# Designing a minibinder against a helical face of shikimate kinase

A phenylalanine juts from one helix of this Bacteroidota shikimate kinase, surrounded by small nonpolar patches and a charged rim. The starting design, a 72-residue minibinder, lays its second and third helices around that ring. Nothing here was made or assayed in a lab, so every structure and every effect on binding is a prediction.

Target: MNLILIGYMGSGKSTLGKKLAKTLNHSFIDLDDYIEEKEQLSISELFKVRGEIYFRKKEHEYLKEILEEQSDVVLALGGGTPCYANNMELIAADKSSTSIYFKAGINELVGRLKHERAKRPLLSRFNSDEELIEFIGKHLFERAAYYNQADIVLSVDKKSQFEILDELMTQLV

Starting binder: QNEILEFLEVLEQMFESGNFKGGLDFFDKHFDQFAREFFEQGPSEESKKAMDEFFEFFKEIYKKAEEQEEQQ

Backbone model:
């Protein structure tokens, strides 16, 4: 069984995913890292050199490749992955996969991300918390409908990593 | 439906009563419903303008909530 992790930046899906993979004795794959390794360019460089259409096409192809060729993997998607190229439909059609949305509320996301804005290219241009919450709010508005298509929607707000993983393990068949 | 108007009325009442943290929590709780109301109606200049006006209001709620928290 493959577990497909979905969430906005700052939801903790990579950290939770590594712990989940260790608990289940599964391998862990970050899709963005997988793409960078295959293309020998960073995501940023791919957008610049090859363009967004190329990136989203390769993202779809590599996602499909992993779903077809891997077993017992915890796969963390990029924040945008669910929103493009019918990738949520691809995931839903794969009977060996279960998708999980680690849902962090807007207040939780802003609280986490306002201290990290200098490290994140999408956020580094914002100088006030108000500008940041507007961007995050609008950006998540565009994405929420895709994220909520996951098989499991699990709130991470005000929970420890242990509580989140325990709750998830209870919902897995 | 008119769900966005009902949500805005609740937010406005919380703002007028000084319950800014409650306003943030209400928005967070109903986030998916707000998103659906703004985007499932289809793109238009009117809906984009309404979303921009909403976020101008929400930024004030956020700012007031932070000011209130700093005084604690």
């Amino acid at each position: 069984m493959n577990l497909i992790l979905i969430g906005y930046m700052g939801s903790g899906k990579s950290t939770l995913g590594k712990k989940l993979a260790k608990t289940l004795n599964h391998s862990f794959i970050d899709l963005d890292d997988y793409i960078e390794e295959k293309e020998q360019l960073s995501i940023s460089e791919l957008f610049k050199v090859r363009g967004e259409i190329y990136f989203r096409k390769k993202e779809h192809e590599y996602l499909k490749e992993i779903l077809e060729e891997q077993s017992d993997v915890v796969l963390a998607l990029g924040g945008g992955t669910p929103c493009y190229a019918n990738n949520m439909e691809l995931i839903a059609a794969d009977k060996s996969s279960t998708s999980i949305y680690f849902k962090a509320g807007i207040n939780e996301l802003v609280g986490r991300l306002k201290h990290e804005r200098a490290k994140r290219p999408l956020l580094s241009r914002f100088n006030s918390d108000e500008e940041l919450i507007e961007f995050i709010g609008k950006h998540l508005f565009e994405r929420a409908a895709y994220y909520n298509q996951a098989d499991i929607v699990l709130s991470v707000d005000k929970k420890s990593q242990f509580e989140i993983l325990d709750e998830l393990m209870t919902q897995l068949v | 439906q008119n769900e966005i108007l009902e949500f805005l009325e609740v937010l406005e009442q919380m703002f007028e009563s000084g319950n800014f943290k409650g306003g943030l929590d209400f928005f967070d709780k109903h986030f998916d419903q707000f998103a659906r109301e703004f985007f499932e109606q289809g793109p238009s200049e009117e809906s984009k303008k309404a979303m921009d006006e909403f976020f101008e209001f929400f930024k004030e709620i956020y700012k007031k909530a932070e000011e209130q928290e700093e005084q604690q």

The phenylalanine is the target's F141. Throughout, residues numbered above 100 belong to the target, and those up to 72 belong to the binder. Each candidate is built on the running best and compared with it.

## D32Y/K59N

D32, on helix 2, forms a salt bridge with K103 and a hydrogen bond with N148. K59, on helix 3, lies against E130 and pairs with E134. Replacing both sharply reduces predicted binding, and the candidate has no reliable placement on the target. Lost charge pairs or the bulk of tyrosine could be responsible, but the swaps can't be separated.

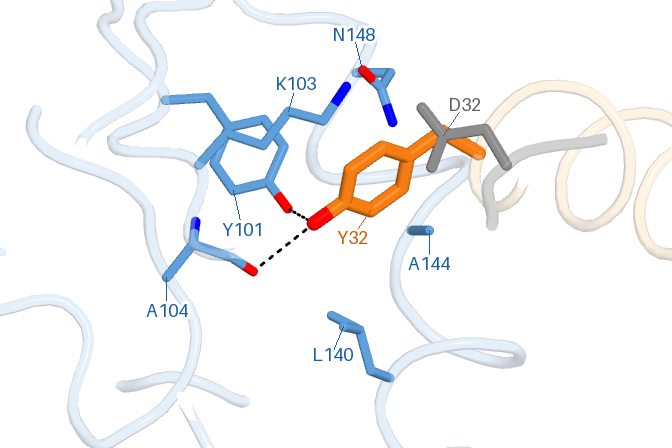
D32Y near K103, A144 and N148, with the old side chain gray, the new one orange and target residues blue. Throughout, dashed lines are the polar contacts of just the one model drawn; a bond that most other predictions lack is treated as absent in the text.

## M51Q

M51, on helix 3, touches K138 and F141. With glutamine there, the modelled interaction gets stronger, and this becomes the running best. Q51 keeps only the F141 contact. Elsewhere, F54 reaches F141 and K63 pairs with E130, while D28 eases off N107. A polar tip may suit this edge of the site, though the gain could also come from helix 3 settling differently.

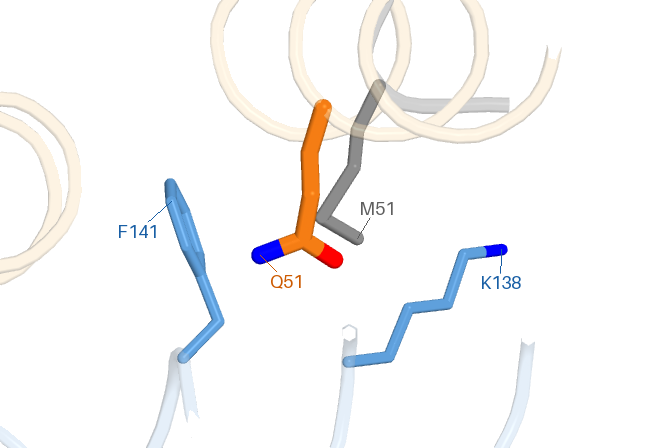
M51Q beside the target's K138 and F141.

## D32N/K63R

D32 holds K103 and N148, and K63 on helix 3 has its new salt bridge with E130. Predicted binding is greatly reduced by this pair. N32 still hydrogen-bonds to N148 but lacks the charge to pair with K103, and R63 finds no stable partner. Either lost bridge could matter, although D32 is the position shared with the earlier double swap.

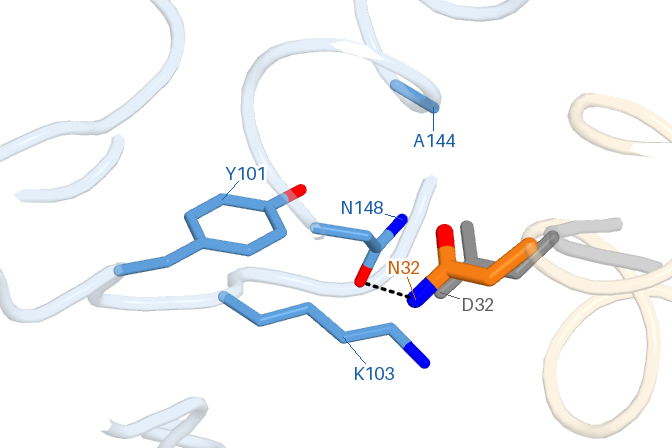
D32N with the target's Y101, K103, A144 and N148.

## L24F

L24, on helix 2, rests against N107 and hydrogen-bonds to it through its own backbone. Phenylalanine makes the modelled interaction much weaker. The ring still touches N107, but the hydrogen bond goes. On helix 3, Y62 moves from V110 to D129, and the K63–E130 and E66–K114 bridges open. The larger side chain probably shifts how the whole binder sits.

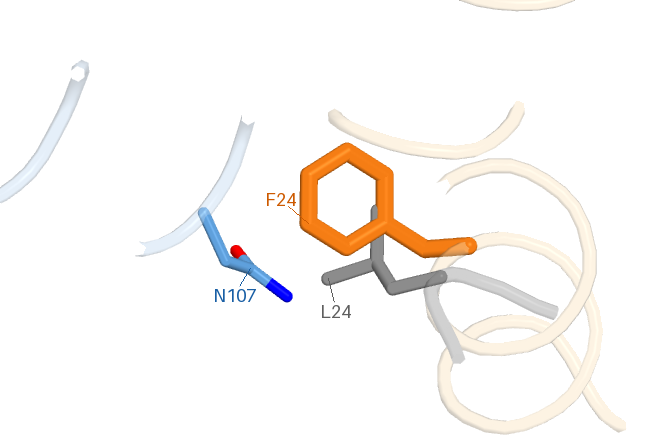
L24F next to the target's N107.

## L24I/F39Y

This candidate changes L24, the N107 contact, together with F39, which covers A145 and Y146 from farther along helix 2. Predicted binding is reduced. I24 touches N107 without the backbone hydrogen bond, and Y39 keeps only A145. The Y62–V110 contact and K63–E130 bridge also disappear. Those losses echo L24F, hinting that leucine's shape matters, but tyrosine may contribute too.

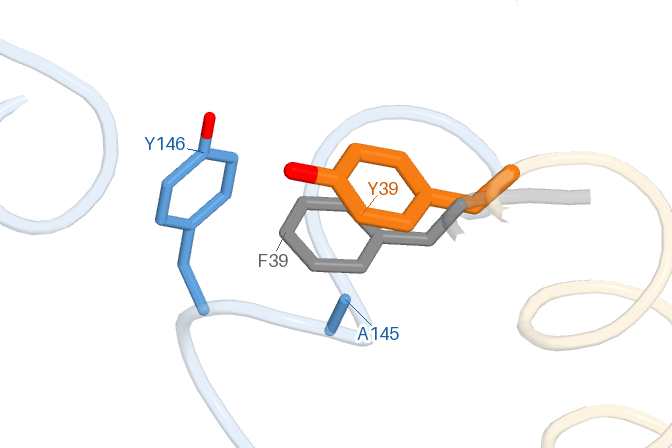
F39Y beside the target's A145 and Y146.

## Y62M

Y62, on helix 3, covers the nonpolar patch formed by V110 and I133. The modelled interaction gets far weaker with methionine. M62 reaches both residues, yet K59 loosens against E134 and K63 loses its bridge to E130. A thin, flexible chain likely can't fill the patch or steady the helix as a broad ring does.

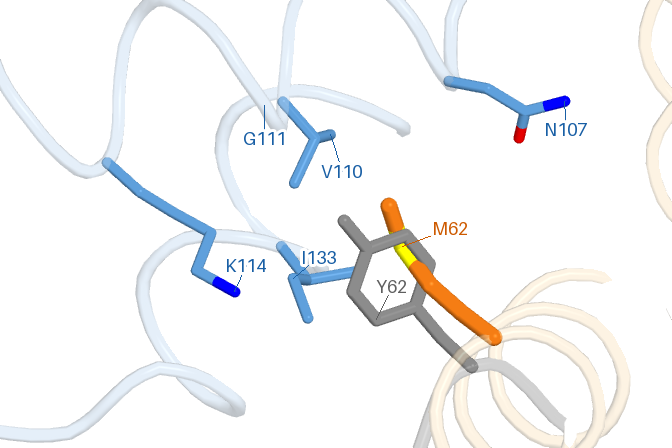
Y62M with the target's N107, V110, K114 and I133.

## N19E/E66K

N19 sits in a binder loop with no lasting target contact. E66, on helix 3, pairs with K114 while lying near the like-charged D129. Together the swaps reduce predicted binding. Neither new residue engages the target, and the L24–N107 hydrogen bond and K63–E130 bridge are lost. Reversing the charge opposite K114 is the likelier cause, though N19E is never tried alone.

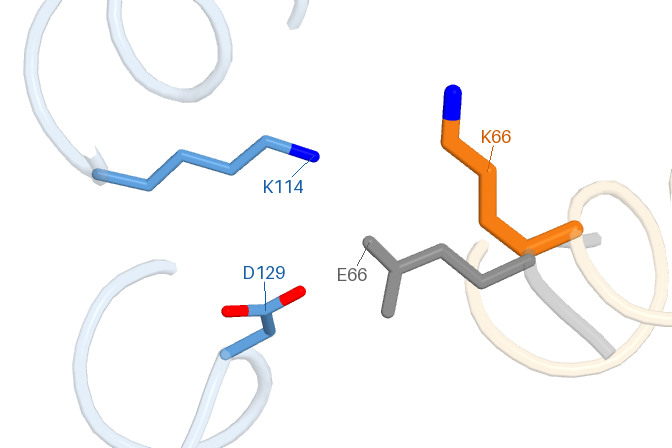
E66K near the target's K114 and D129.

## Y62W

The tyrosine over V110 and I133 now becomes tryptophan. Predicted binding is essentially unchanged, so the running best keeps Y62. W62 holds both contacts and also reaches N107. Taken with the methionine result, this suggests that the patch wants an aromatic ring, with little to gain from a bigger one.

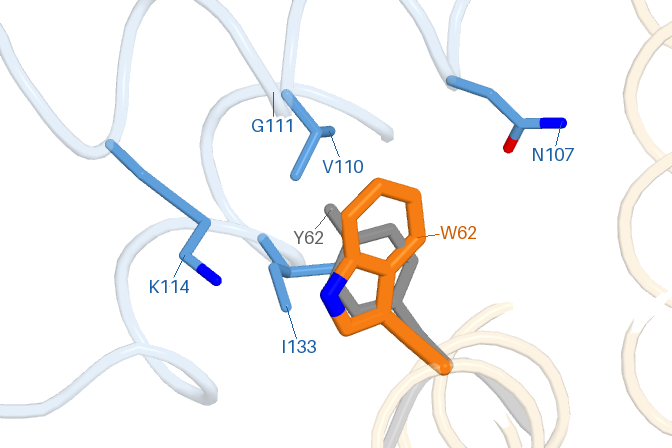
Y62W with the target's N107, V110, G111 and I133.

## A35V

A35, on helix 2, sits directly against F141. Valine gives a weaker modelled interaction, even though it touches A144 and A145 as well as F141. The helices probably approach so closely here that a branched side chain crowds them, and valine is also a poorer helix former. Touching more of the target doesn't guarantee a better fit.

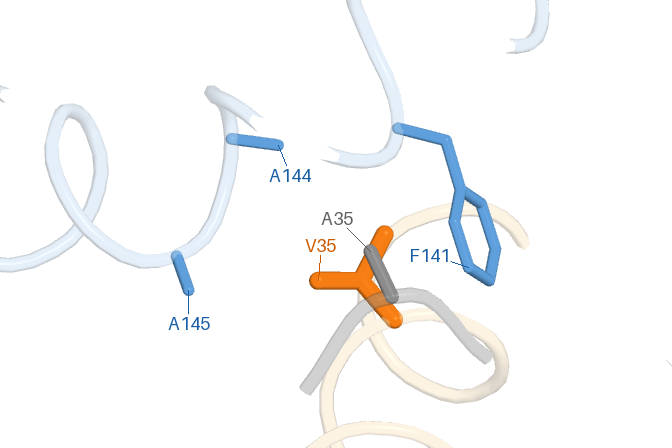
A35V facing the target's F141, A144 and A145.

## F27N

F27, on helix 2, makes a nonpolar contact with I106. Asparagine reduces predicted binding drastically, leaving no trustworthy bound arrangement. A small polar amide is a poor partner for isoleucine. The ring may also support the binder's own core, which would help explain so large an effect.

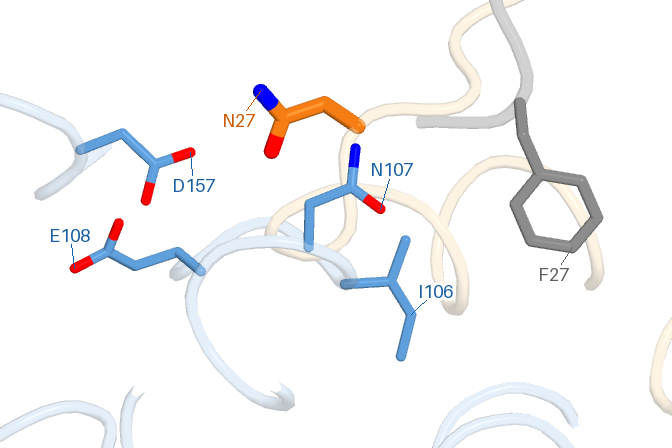
F27N laid onto the earlier design's pose, near the target's I106 and N107.

## D28E

D28, on helix 2, touches G105 and hydrogen-bonds to the backbone of I106, with the like-charged D157 nearby. Lengthening it to glutamate improves predicted binding, and the swap joins M51Q in the running best. E28 lies against G105 and I106 and now hydrogen-bonds to both the backbone and side chain of N107. D157 is still close, so the gain probably comes from better reach to the start of this target helix.

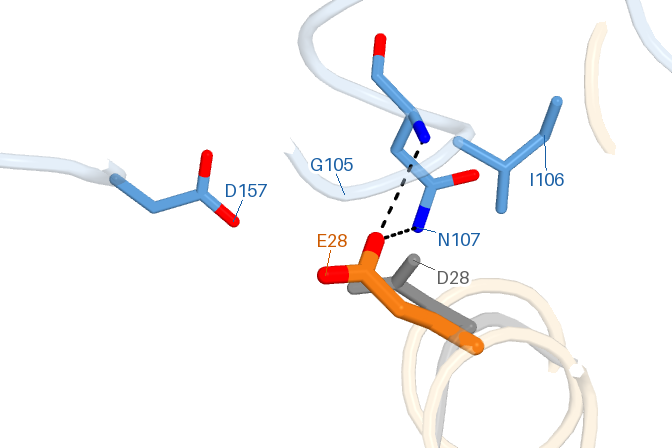
D28E with the target's G105, I106, N107 and D157.

## F55I

F55, on helix 3, spans G137, K138 and F141. The modelled interaction weakens when it becomes isoleucine. I55 keeps those neighbours and adds E134, while K59 loosens against E134. Glycine leaves a shallow opening on a helix surface, and a flat ring plausibly covers it better than a short, branched chain.

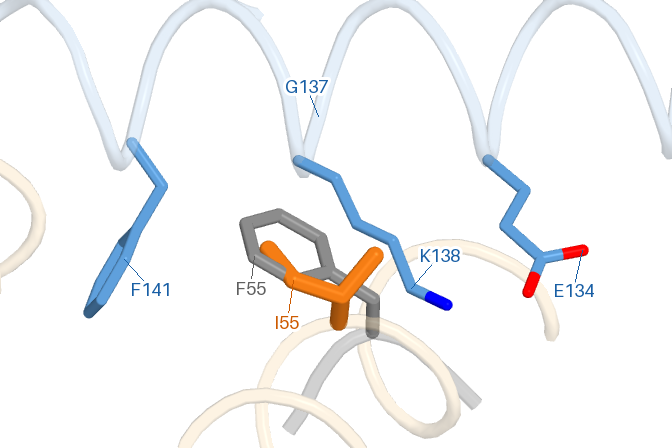
F55I against the target's E134, G137, K138 and F141.

## F39H/Q51K

F39 covers A145 and Y146, and Q51 touches F141. Changing both brings a large reduction in predicted binding. H39 keeps the same contacts, and K51 even adds a salt bridge to E142 while staying on F141. Farther away, however, L24 loses its hold on N107. The new charge pair might pull the binder out of position, but this candidate can't show which swap is responsible.

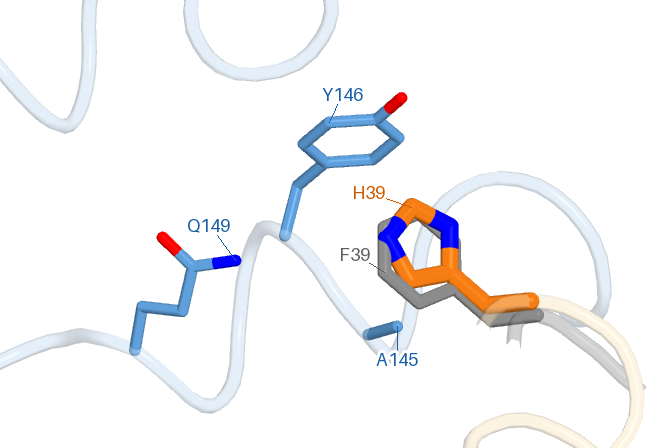
F39H near the target's A145, Y146 and Q149.

## F34M

F34, on helix 2, is one of the rings surrounding F141. Predicted binding is reduced with methionine in its place. M34 still touches F141, but E28 loses its hydrogen bond to the N107 backbone. Ring-against-ring packing likely seats helix 2 more firmly than a flexible chain can.

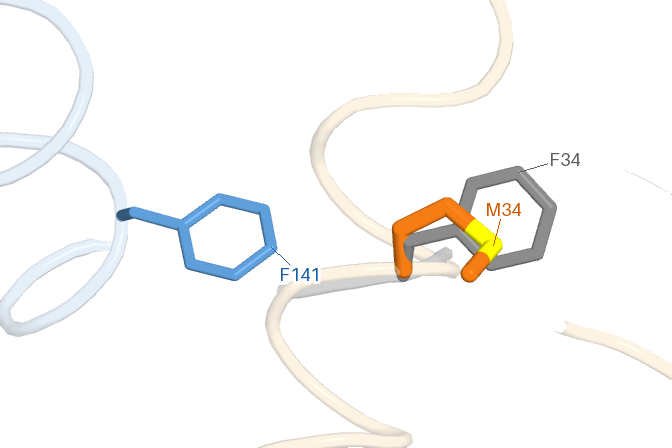
F34M beside the target's F141.

## K59A

K59 stretches along E130 and E134, forming a salt bridge with the latter. Trimming it to alanine strengthens the modelled interaction, so the running best takes this swap too. A59 touches I133, E56 comes against E134, and K63 settles onto E130 and I133, giving up its bridge to E130. F54 leaves F141.

A small, helix-favoring residue seems to let helix 3 nestle closer, which may be worth more than an exposed charge pair. It also suggests that losing the E134 bridge doesn't by itself explain D32Y/K59N.

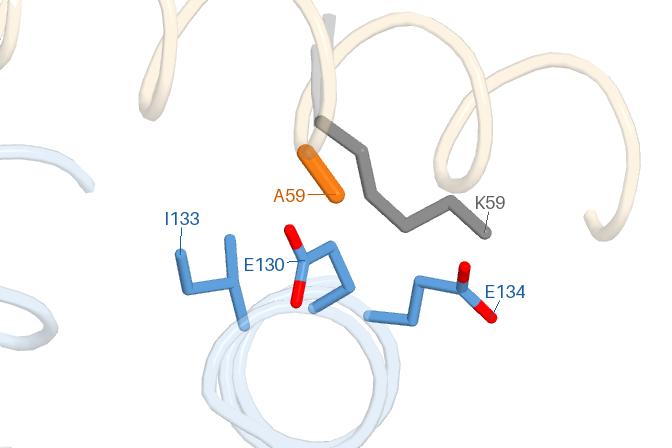
K59A with the target's E130, I133 and E134.

## F39H/K63L

F39 still covers A145 and Y146. K63 now lies against D129, E130 and I133, pairing with D129 but close to the positive K114. Predicted binding is improved, and both swaps are carried forward. H39 retains the phenylalanine's contacts and L63 rests on E130 and I133, although E28 loses its bond to the N107 backbone.

Leucine plausibly suits I133 and removes repulsion from K114, but neither swap is tested alone. Since histidine is tolerated here, Q51K becomes the likelier cause of the earlier F39H/Q51K result.

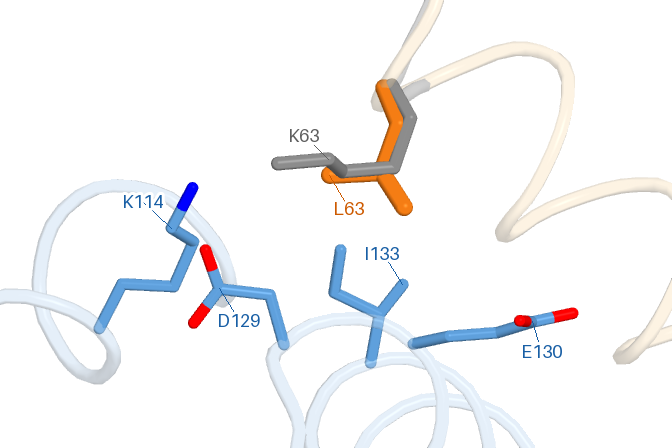
K63L with the target's K114, D129, E130 and I133.

## H39R

H39 lies over A145 and Y146. With arginine, the modelled interaction gets weaker, and histidine stays. R39 only grazes A145 and leaves Y146, and the return of E28's bond to the N107 backbone doesn't compensate. A compact ring appears to fit this patch better than a long, charged chain.

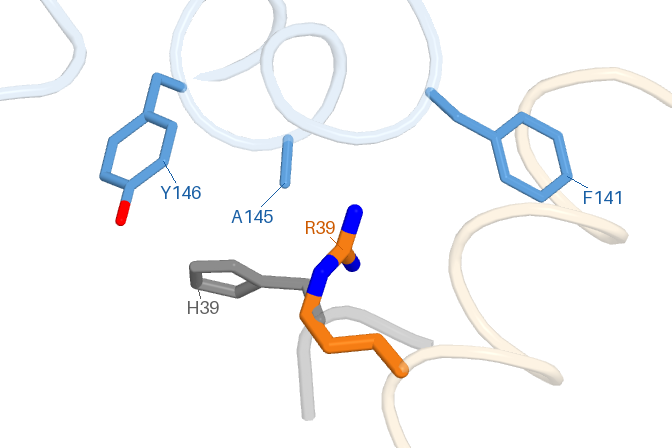
H39R near the target's F141, A145 and Y146.

## The final design

The overall best carries D28E/F39H/M51Q/K59A/K63L. Its predicted binding is greatly improved over the start, and its interface is modelled with confidence.

Final binder: QNEILEFLEVLEQMFESGNFKGGLDFFEKHFDQFAREFHEQGPSEESKKAQDEFFEFFAEIYLKAEEQEEQQ

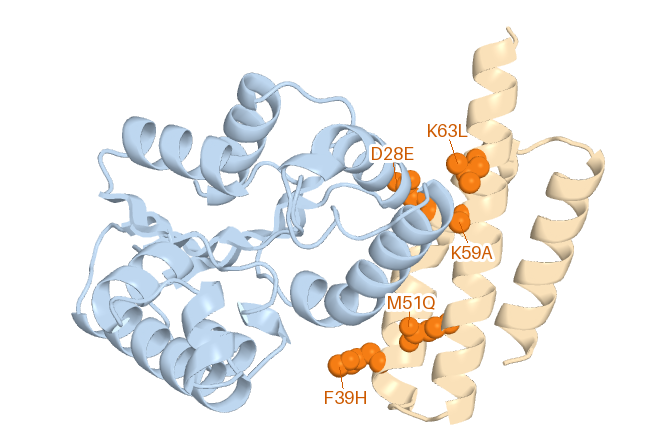
The final complex, with the target pale blue, the binder pale orange and side chains that differ from the start as orange spheres.

## What this target wants from a binder

The predictions favor an aromatic enclosure around the target's F141, built from the binder's F31, F34, F38 and F55, with a small A35 beside it. Nonaromatic replacements at 34 and 55 weaken the modelled interaction, while 31 and 38 are untested. Glutamine is preferred to methionine at 51.

The target's I106, V110 and I133 form the other nonpolar area. Here the models favor tyrosine or tryptophan at 62, alanine at 59 and, less certainly, leucine at 63. F27 is worth keeping, possibly for the fold, since it makes no steady target contact in the final design. At the far end, phenylalanine or histidine at 39 covers A145 and Y146.

Around the rim, the predictions favor L24 and E28 for their hold on N107. Acids at 32 and 66, opposite K103 and K114, also look useful, though that evidence comes from double swaps.

Avoid extra bulk at 24 or 35, flexible chains in place of the rings, and salt bridges pursued for their own sake. On this surface, close fit appears to matter more for predicted binding than added charge pairs.